# Mutating a nanobody against Cas2

The target is the bacterial CRISPR-associated endoribonuclease Cas2.

Target sequence: MWVLAMFDLPTDTKVGRRNYTRFRKALLKDGFAMMQYSVYIRHCASRENAATHIARIERAIPPDGEIRVITITDKQFERMRIFWGKKRRKPESPPAQLELF

Starting nanobody, numbered sequentially along its chain: QVQLQESGGGLVQSGGSLRLSCAASRNILDIQMMGWYRQAPGNQRELVASIYSDGSISYVDSVKGRFTISRDIAENTVYLQMNSLNPEDTAVYYCKGLVIEDGRLRSYWGKGTQVTVSS

All structures and binding effects here are predicted by computation, not measured.

## S58->R + L98->V + R104->M

What happens on mutating the binder's S58, which grazes target K75 and E78, its L98, against target W2 and F77, and its R104, against target M34?

The variant outperforms the start in silico, and all three mutations carry forward. R58 packs against target K75 and E78 and forms a salt bridge with E78, V98 keeps only F77, and M104 still meets M34. The pose shifts: binder M33 reaches target E78 and binder Y108 reaches target L98, while polar bonds to target W2 and K75 disappear. The new charge pair plausibly helps, though its effect is not isolated.

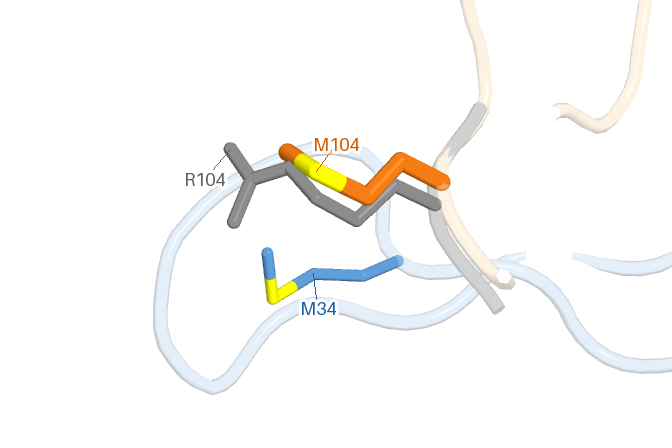
R104->M beside target M34, with the old side chain gray, the new one orange and target residues blue. Each close-up shows one of several predicted models, with close polar atoms joined by dashes; some don't hold up in repeat predictions, and the text doesn't count them.

## Q32->Y + Y52->F + V98->L

Binder Q32 skims target W2 and H43, V98 touches target F77, and Y52 nestles against target W2, H43, D74 and E78, hydrogen-bonding to E78. How does replacing them fare?

It underperforms the best design so far by a wide margin, with no reliable predicted pose. Phenylalanine lacks the hydroxyl that bonds to E78, a possible cause.

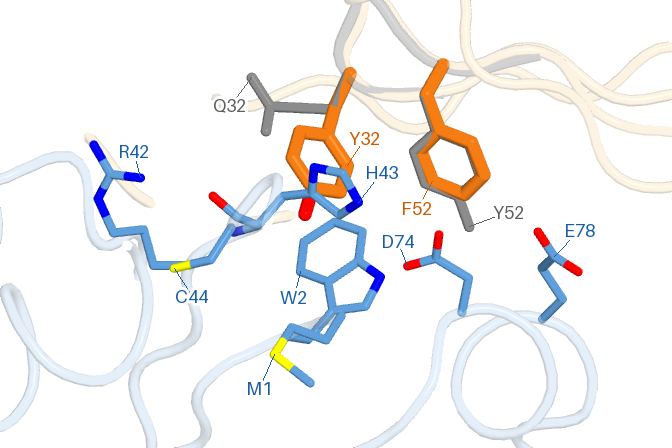
Y52->F + Q32->Y, overlaid on the earlier pose, near target W2, H43 and E78.

## S50->I + L105->F

What about enlarging binder S50, hydrogen-bonded to target E78, and L105, which contacts target A33, F77 and F101 and pairs backbones with M34?

This strongly underperforms in silico and cannot be placed confidently. Isoleucine removes a hydroxyl, and phenylalanine may crowd the leucine's site.

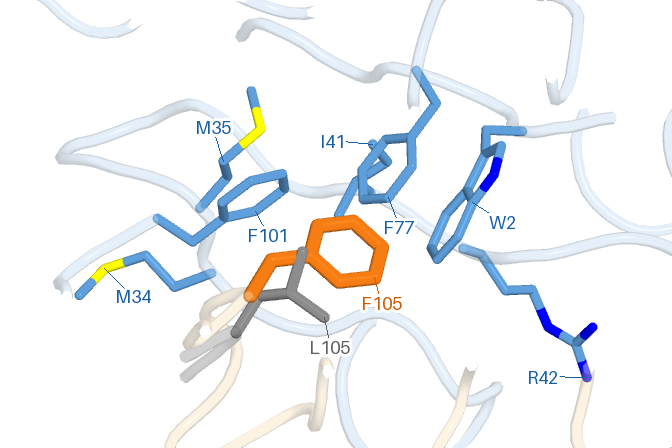
L105->F, overlaid on the earlier pose, near target M34, I41 and F77.

## Y52->F + R58->Y + G103->A

Binder Y52 and R58 both engage target E78, while G103 hydrogen-bonds to the backbone of target M34. What does mutating them do?

The design badly underperforms, and its modelled position is uncertain. Removing both a hydroxyl and a positive charge may leave E78 short of partners.

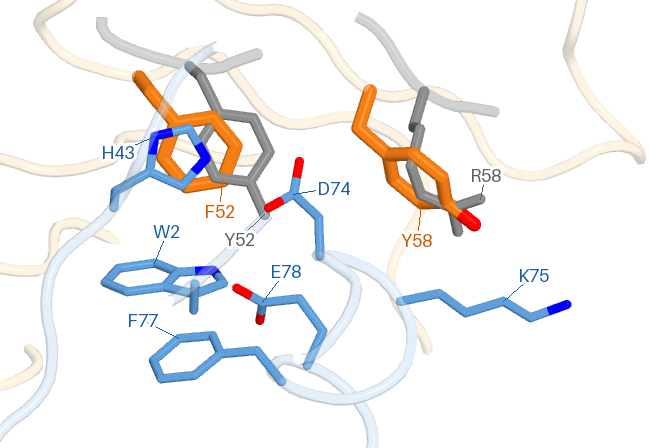
Y52->F + R58->Y near target W2, K75 and E78.

## Q32->E + M104->L + S107->Y

What follows from changing binder Q32, just brushing target W2 and H43, M104, on target M34, and S107, touching and backbone-bonded to target E99?

In silico, the variant underperforms heavily. Yet E32 packs against W2 and H43, L104 keeps M34, Y107 trades E99 for target F77 and I82, and binder L105 gains target M35. These contacts do not readily explain the drop.

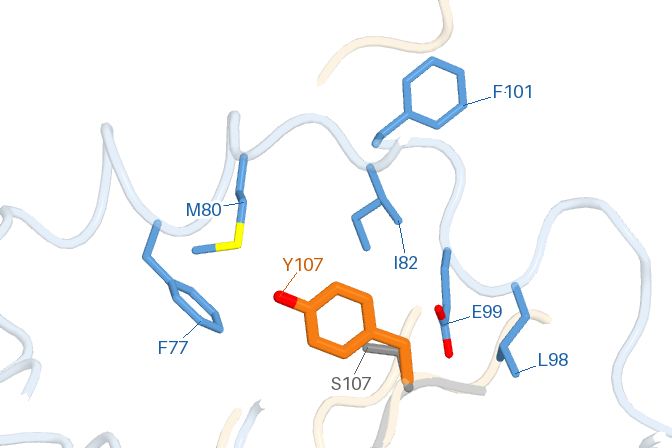
S107->Y near target F77, I82 and E99.

## Y52->F + R58->S + M104->Y

How does the binder respond to replacing Y52 and R58, both bonded to target E78, along with M104, on target M34?

It greatly underperforms, with no dependable computed pose. Again, E78 would lose a hydrogen bond and a salt bridge together, which may be the reason.

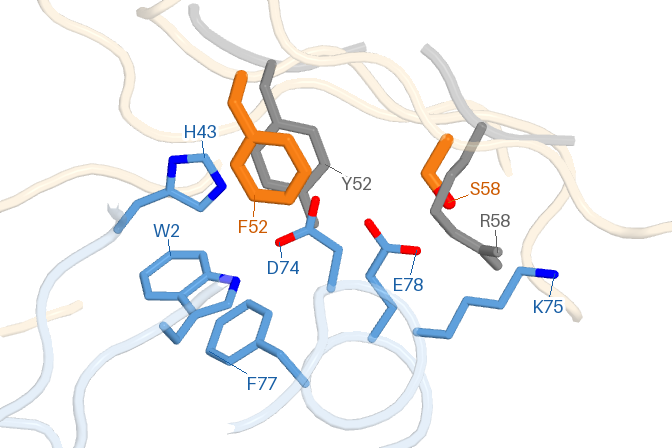
Y52->F + R58->S near target H43, K75 and E78.

## M33->H + M104->I + L105->T

Binder M33 rests on target E78, M104 on target M34, and L105 on target A33, F77 and F101. What comes of exchanging them?

The result underperforms severely in silico, its placement unresolved. Isoleucine and threonine branch close to the backbone and may disturb the loop, and threonine offers less nonpolar surface than leucine.

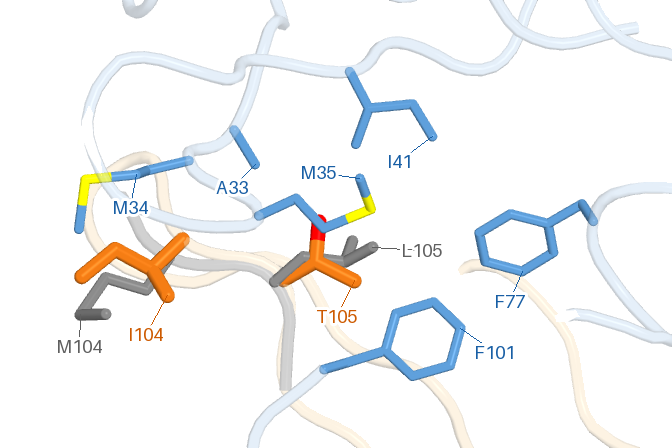
L105->T + M104->I, overlaid on the earlier pose, near target A33, M34 and F77.

## S50->Y + R106->Y

What if tyrosines replace binder S50, bonded to target E78, and R106, which grazes target E99, L100 and F101?

The pair underperforms sharply, and no trustworthy pose is predicted. Tyrosine retains a hydroxyl, but probably holds it too far out to stand in for serine.

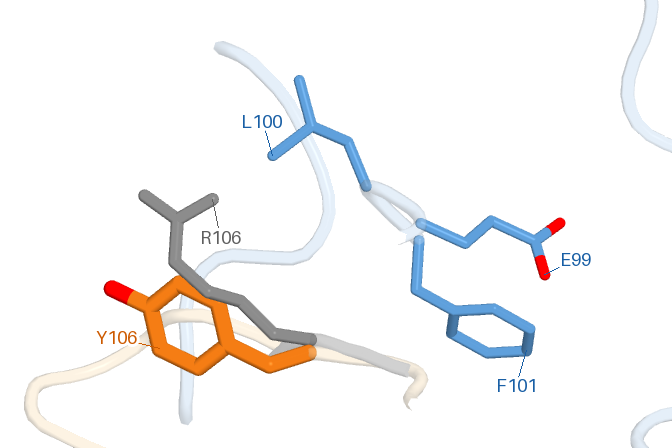
R106->Y, overlaid on the earlier pose, near target E99, L100 and F101.

## Q32->E + G103->P

Binder Q32 lies loosely by target W2 and H43, and G103 pairs backbones with target M34. How do glutamate and proline compare?

They underperform by far in silico, leaving the pose in doubt. Proline's rigid ring may distort the CDR3 loop where it meets M34.

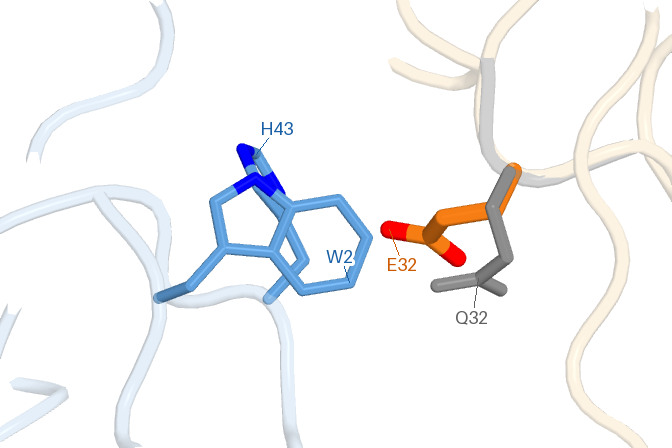
Q32->E, overlaid on the earlier pose, near target W2 and H43.

## M33->H + R106->M

What results from mutating binder M33, against target E78, and R106, at the fringe of target E99 to F101?

This too underperforms greatly, without a credible modelled complex. A stiff histidine ring may fit less easily than flexible methionine, but either mutation could be responsible.

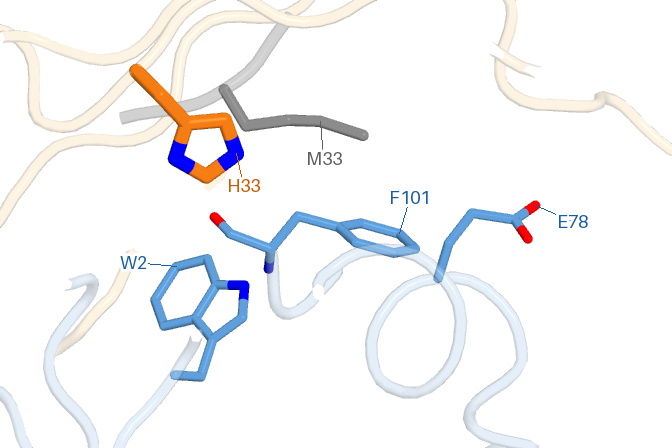
M33->H near target W2, E78 and F101.

## I100->F + L105->H + Y108->F

Binder I100 touches target A33, L105 sits against target A33, F77 and F101, and Y108 meets target L98. What do new rings do here?

They underperform markedly in silico and yield no convincing pose. Polar histidine may be a poor match for the nonpolar surroundings of L105.

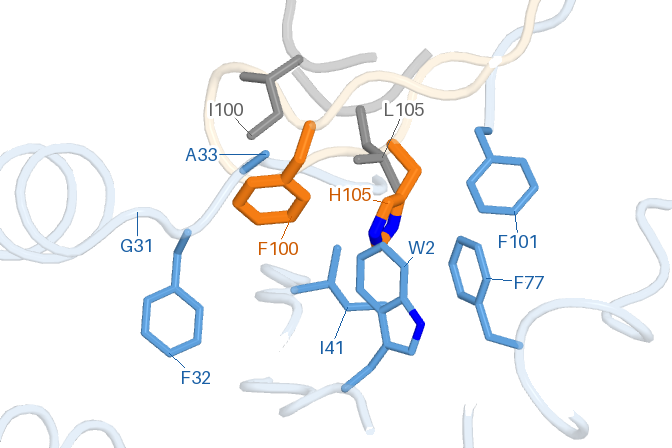
L105->H + I100->F, overlaid on the earlier pose, near target A33, I41 and F77.

## S50->R + Y52->F

Can arginine and phenylalanine take over from binder S50 and Y52, both hydrogen-bonded to target E78?

The combination strongly underperforms, with no reliable placement predicted. Arginine complements E78 in charge, but may be too long to replace the lost hydroxyls.

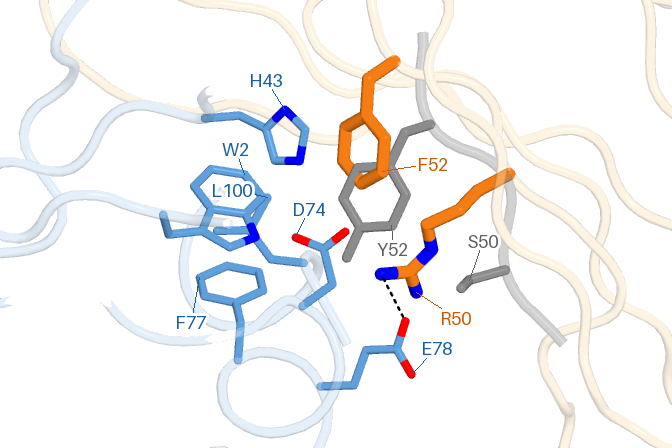
Y52->F + S50->R near target W2, F77 and E78.

## M104->R + S107->F

What happens when binder M104, on target M34, returns to arginine, and S107, backbone-bonded to target E99, becomes phenylalanine?

The variant outperforms the best design so far in silico, and both mutations are kept. R104 still lies against M34, while F107 covers target F77, M80 and I82. As the pose shifts, binder L105 gains target M35 and binder Y108 leaves target L98. Burying this nonpolar patch is a likely benefit. Tyrosine reaches part of it in an earlier, losing step, so its hydroxyl or the accompanying mutations may account for the difference.

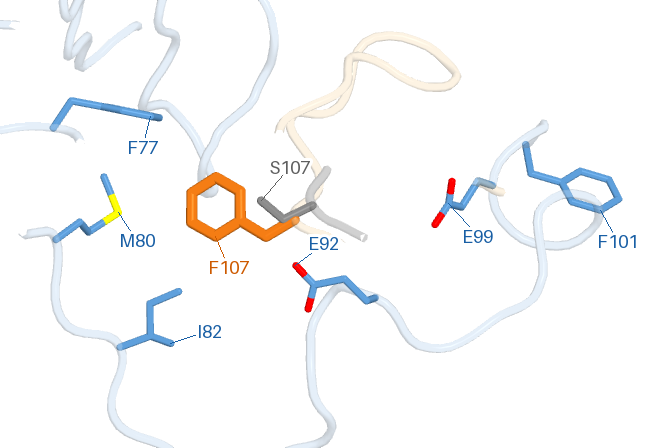
S107->F near target F77, M80 and I82.

## Y52->F + D54->N + R106->P

Binder Y52 bonds to target E78, D54 skims target H43 and A45, and R106 now brushes target P91 and E92. How do their replacements fare?

They underperform the new best design so far by a large margin, with an uncertain computed pose. The missing hydroxyl and a proline-constrained loop are both plausible causes.

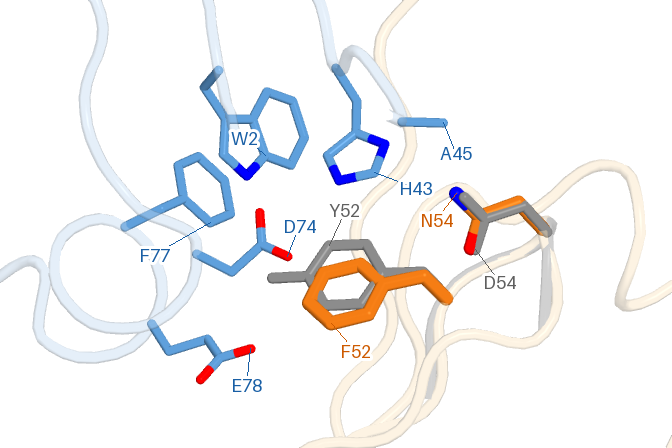
Y52->F + D54->N, overlaid on the earlier pose, near target H43, A45 and E78.

## R104->L + F107->I

How do aliphatic side chains serve in place of binder R104, on target M34, and F107, on target F77, M80 and I82?

This step underperforms in silico. L104 keeps M34, but I107 only grazes I82, suggesting that the patch needs a ring's reach.

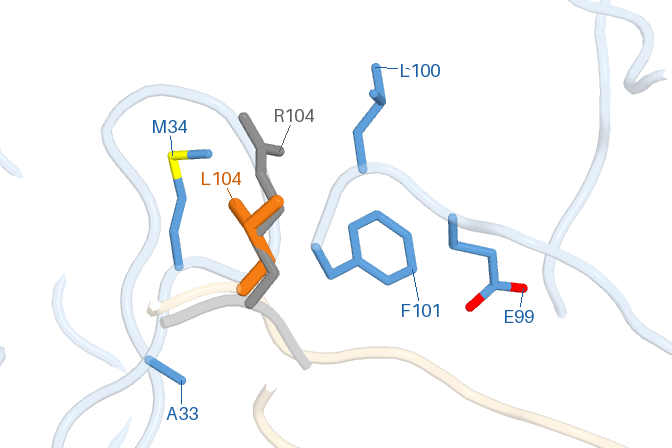
R104->L near target A33 and M34.

## Q32->F + D54->W + F107->R

What if binder Q32 and D54, both glancing off target H43, turn aromatic while F107, on the target's nonpolar patch, becomes charged?

The design underperforms drastically, and no firm pose is predicted. Arginine probably suits that patch poorly, and the added rings may crowd H43.

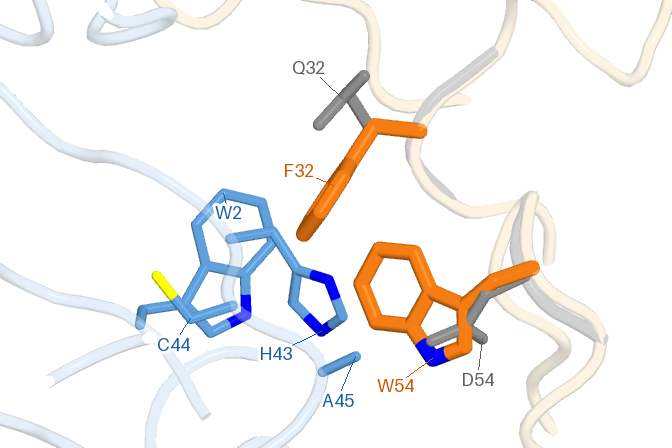
D54->W + Q32->F, overlaid on the earlier pose, near target W2, H43 and A45.

## G103->R + R104->Q

Binder G103 bonds to the backbone of target M34, and R104 leans on the same residue. What does changing both do?

In silico, it underperforms substantially. The pose moves, both new residues merely brush M34, and binder R58 stops packing against target E78. Losing the backbone bond at 103 may unsettle the wider interface.

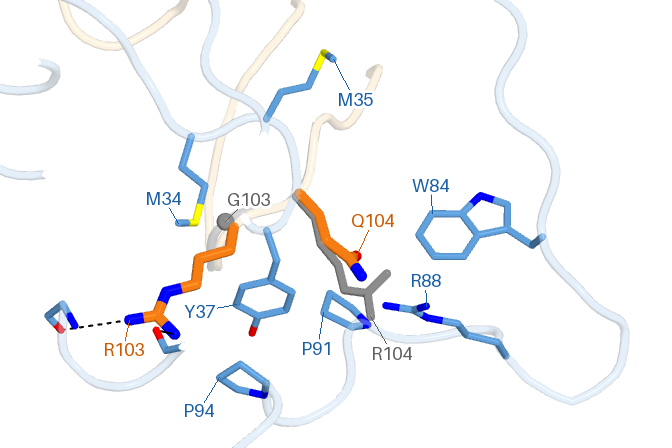
G103->R + R104->Q, with the old binder overlaid on the new pose, near target M34 and M35.

## I100->R + G103->V + R106->K

What comes of mutating binder I100, on target A33, G103, bonded to target M34, and R106, lightly touching target P91 and E92?

The variant underperforms in silico. R100 hydrogen-bonds to the backbone of target L28 and F32 and contacts L28 and A33. V103 keeps the M34 bond and adds L28, while K106 grazes target E99. The pose shifts and binder L105 loses target M35, which may outweigh the gains.

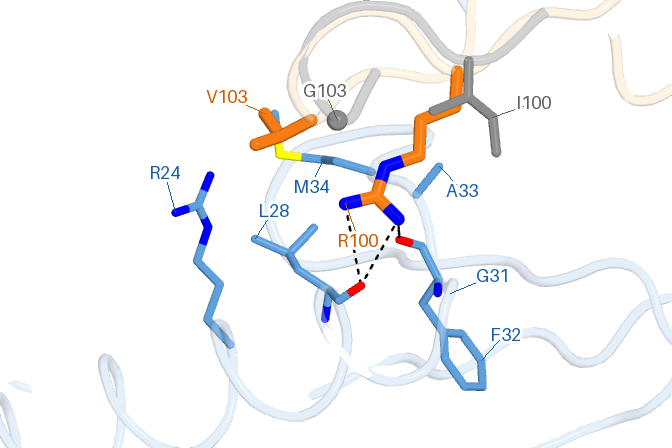
I100->R + G103->V near target L28, F32, A33 and M34.

## Y52->F + G103->Y

What is the effect of replacing binder Y52 and G103, hydrogen-bonded to target E78 and M34 respectively?

The pair underperforms heavily, with no dependable modelled pose. Every variant carrying Y52->F behaves this way, which implicates the hydroxyl, although that mutation is never tested alone.

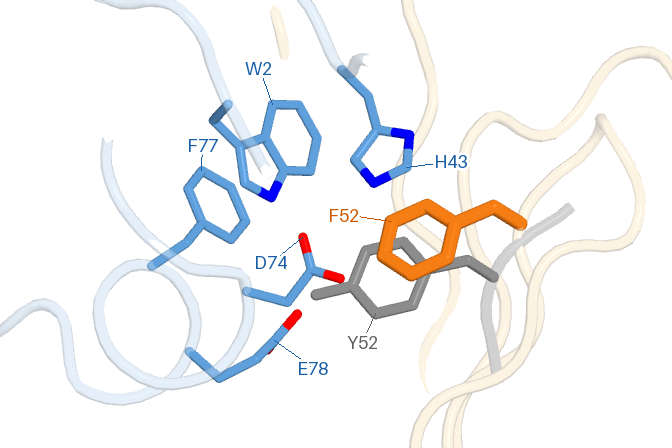
Y52->F near target W2, H43 and E78.

## S58->R + L98->V + S107->F

The overall best design carries these net mutations, with position 104 back at arginine. It far outperforms the start in silico, and its interface is predicted with moderate confidence.

Final sequence: QVQLQESGGGLVQSGGSLRLSCAASRNILDIQMMGWYRQAPGNQRELVASIYSDGSIRYVDSVKGRFTISRDIAENTVYLQMNSLNPEDTAVYYCKGVVIEDGRLRFYWGKGTQVTVSS

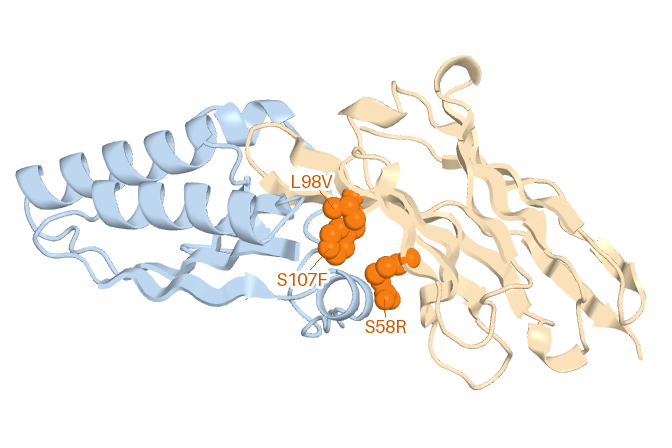
The final complex, with the target pale blue, the binder pale orange and side chains that differ from the start as orange spheres.

## What does Cas2 want from a binder?

The predictions favor surrounding target E78 with polar partners: hydroxyls on binder S50 and Y52, and a positive charge on R58. Binder M33 and L47 pack alongside, Y37 bonds to the E78 backbone, and the Y52 ring also covers target W2, H43 and D74.

In CDR3, they favor glycine at 103 and leucine at 105, both pairing with the backbone of target M34, with R104 lying against that residue. Nonpolar side chains supply the rest: binder V98 on target F77, I100 on target A33, L105 among target A33, M35, I41 and F77, and aromatic F107 across target F77, M80 and I82.

They disfavor stripping E78 of its partners, adding bulk at binder 50 or 103, putting polar or aromatic residues at 105, and giving up the ring at 107. Extra contacts alone do not ensure better predicted binding. Because every step combines mutations, these preferences for individual positions remain inferences.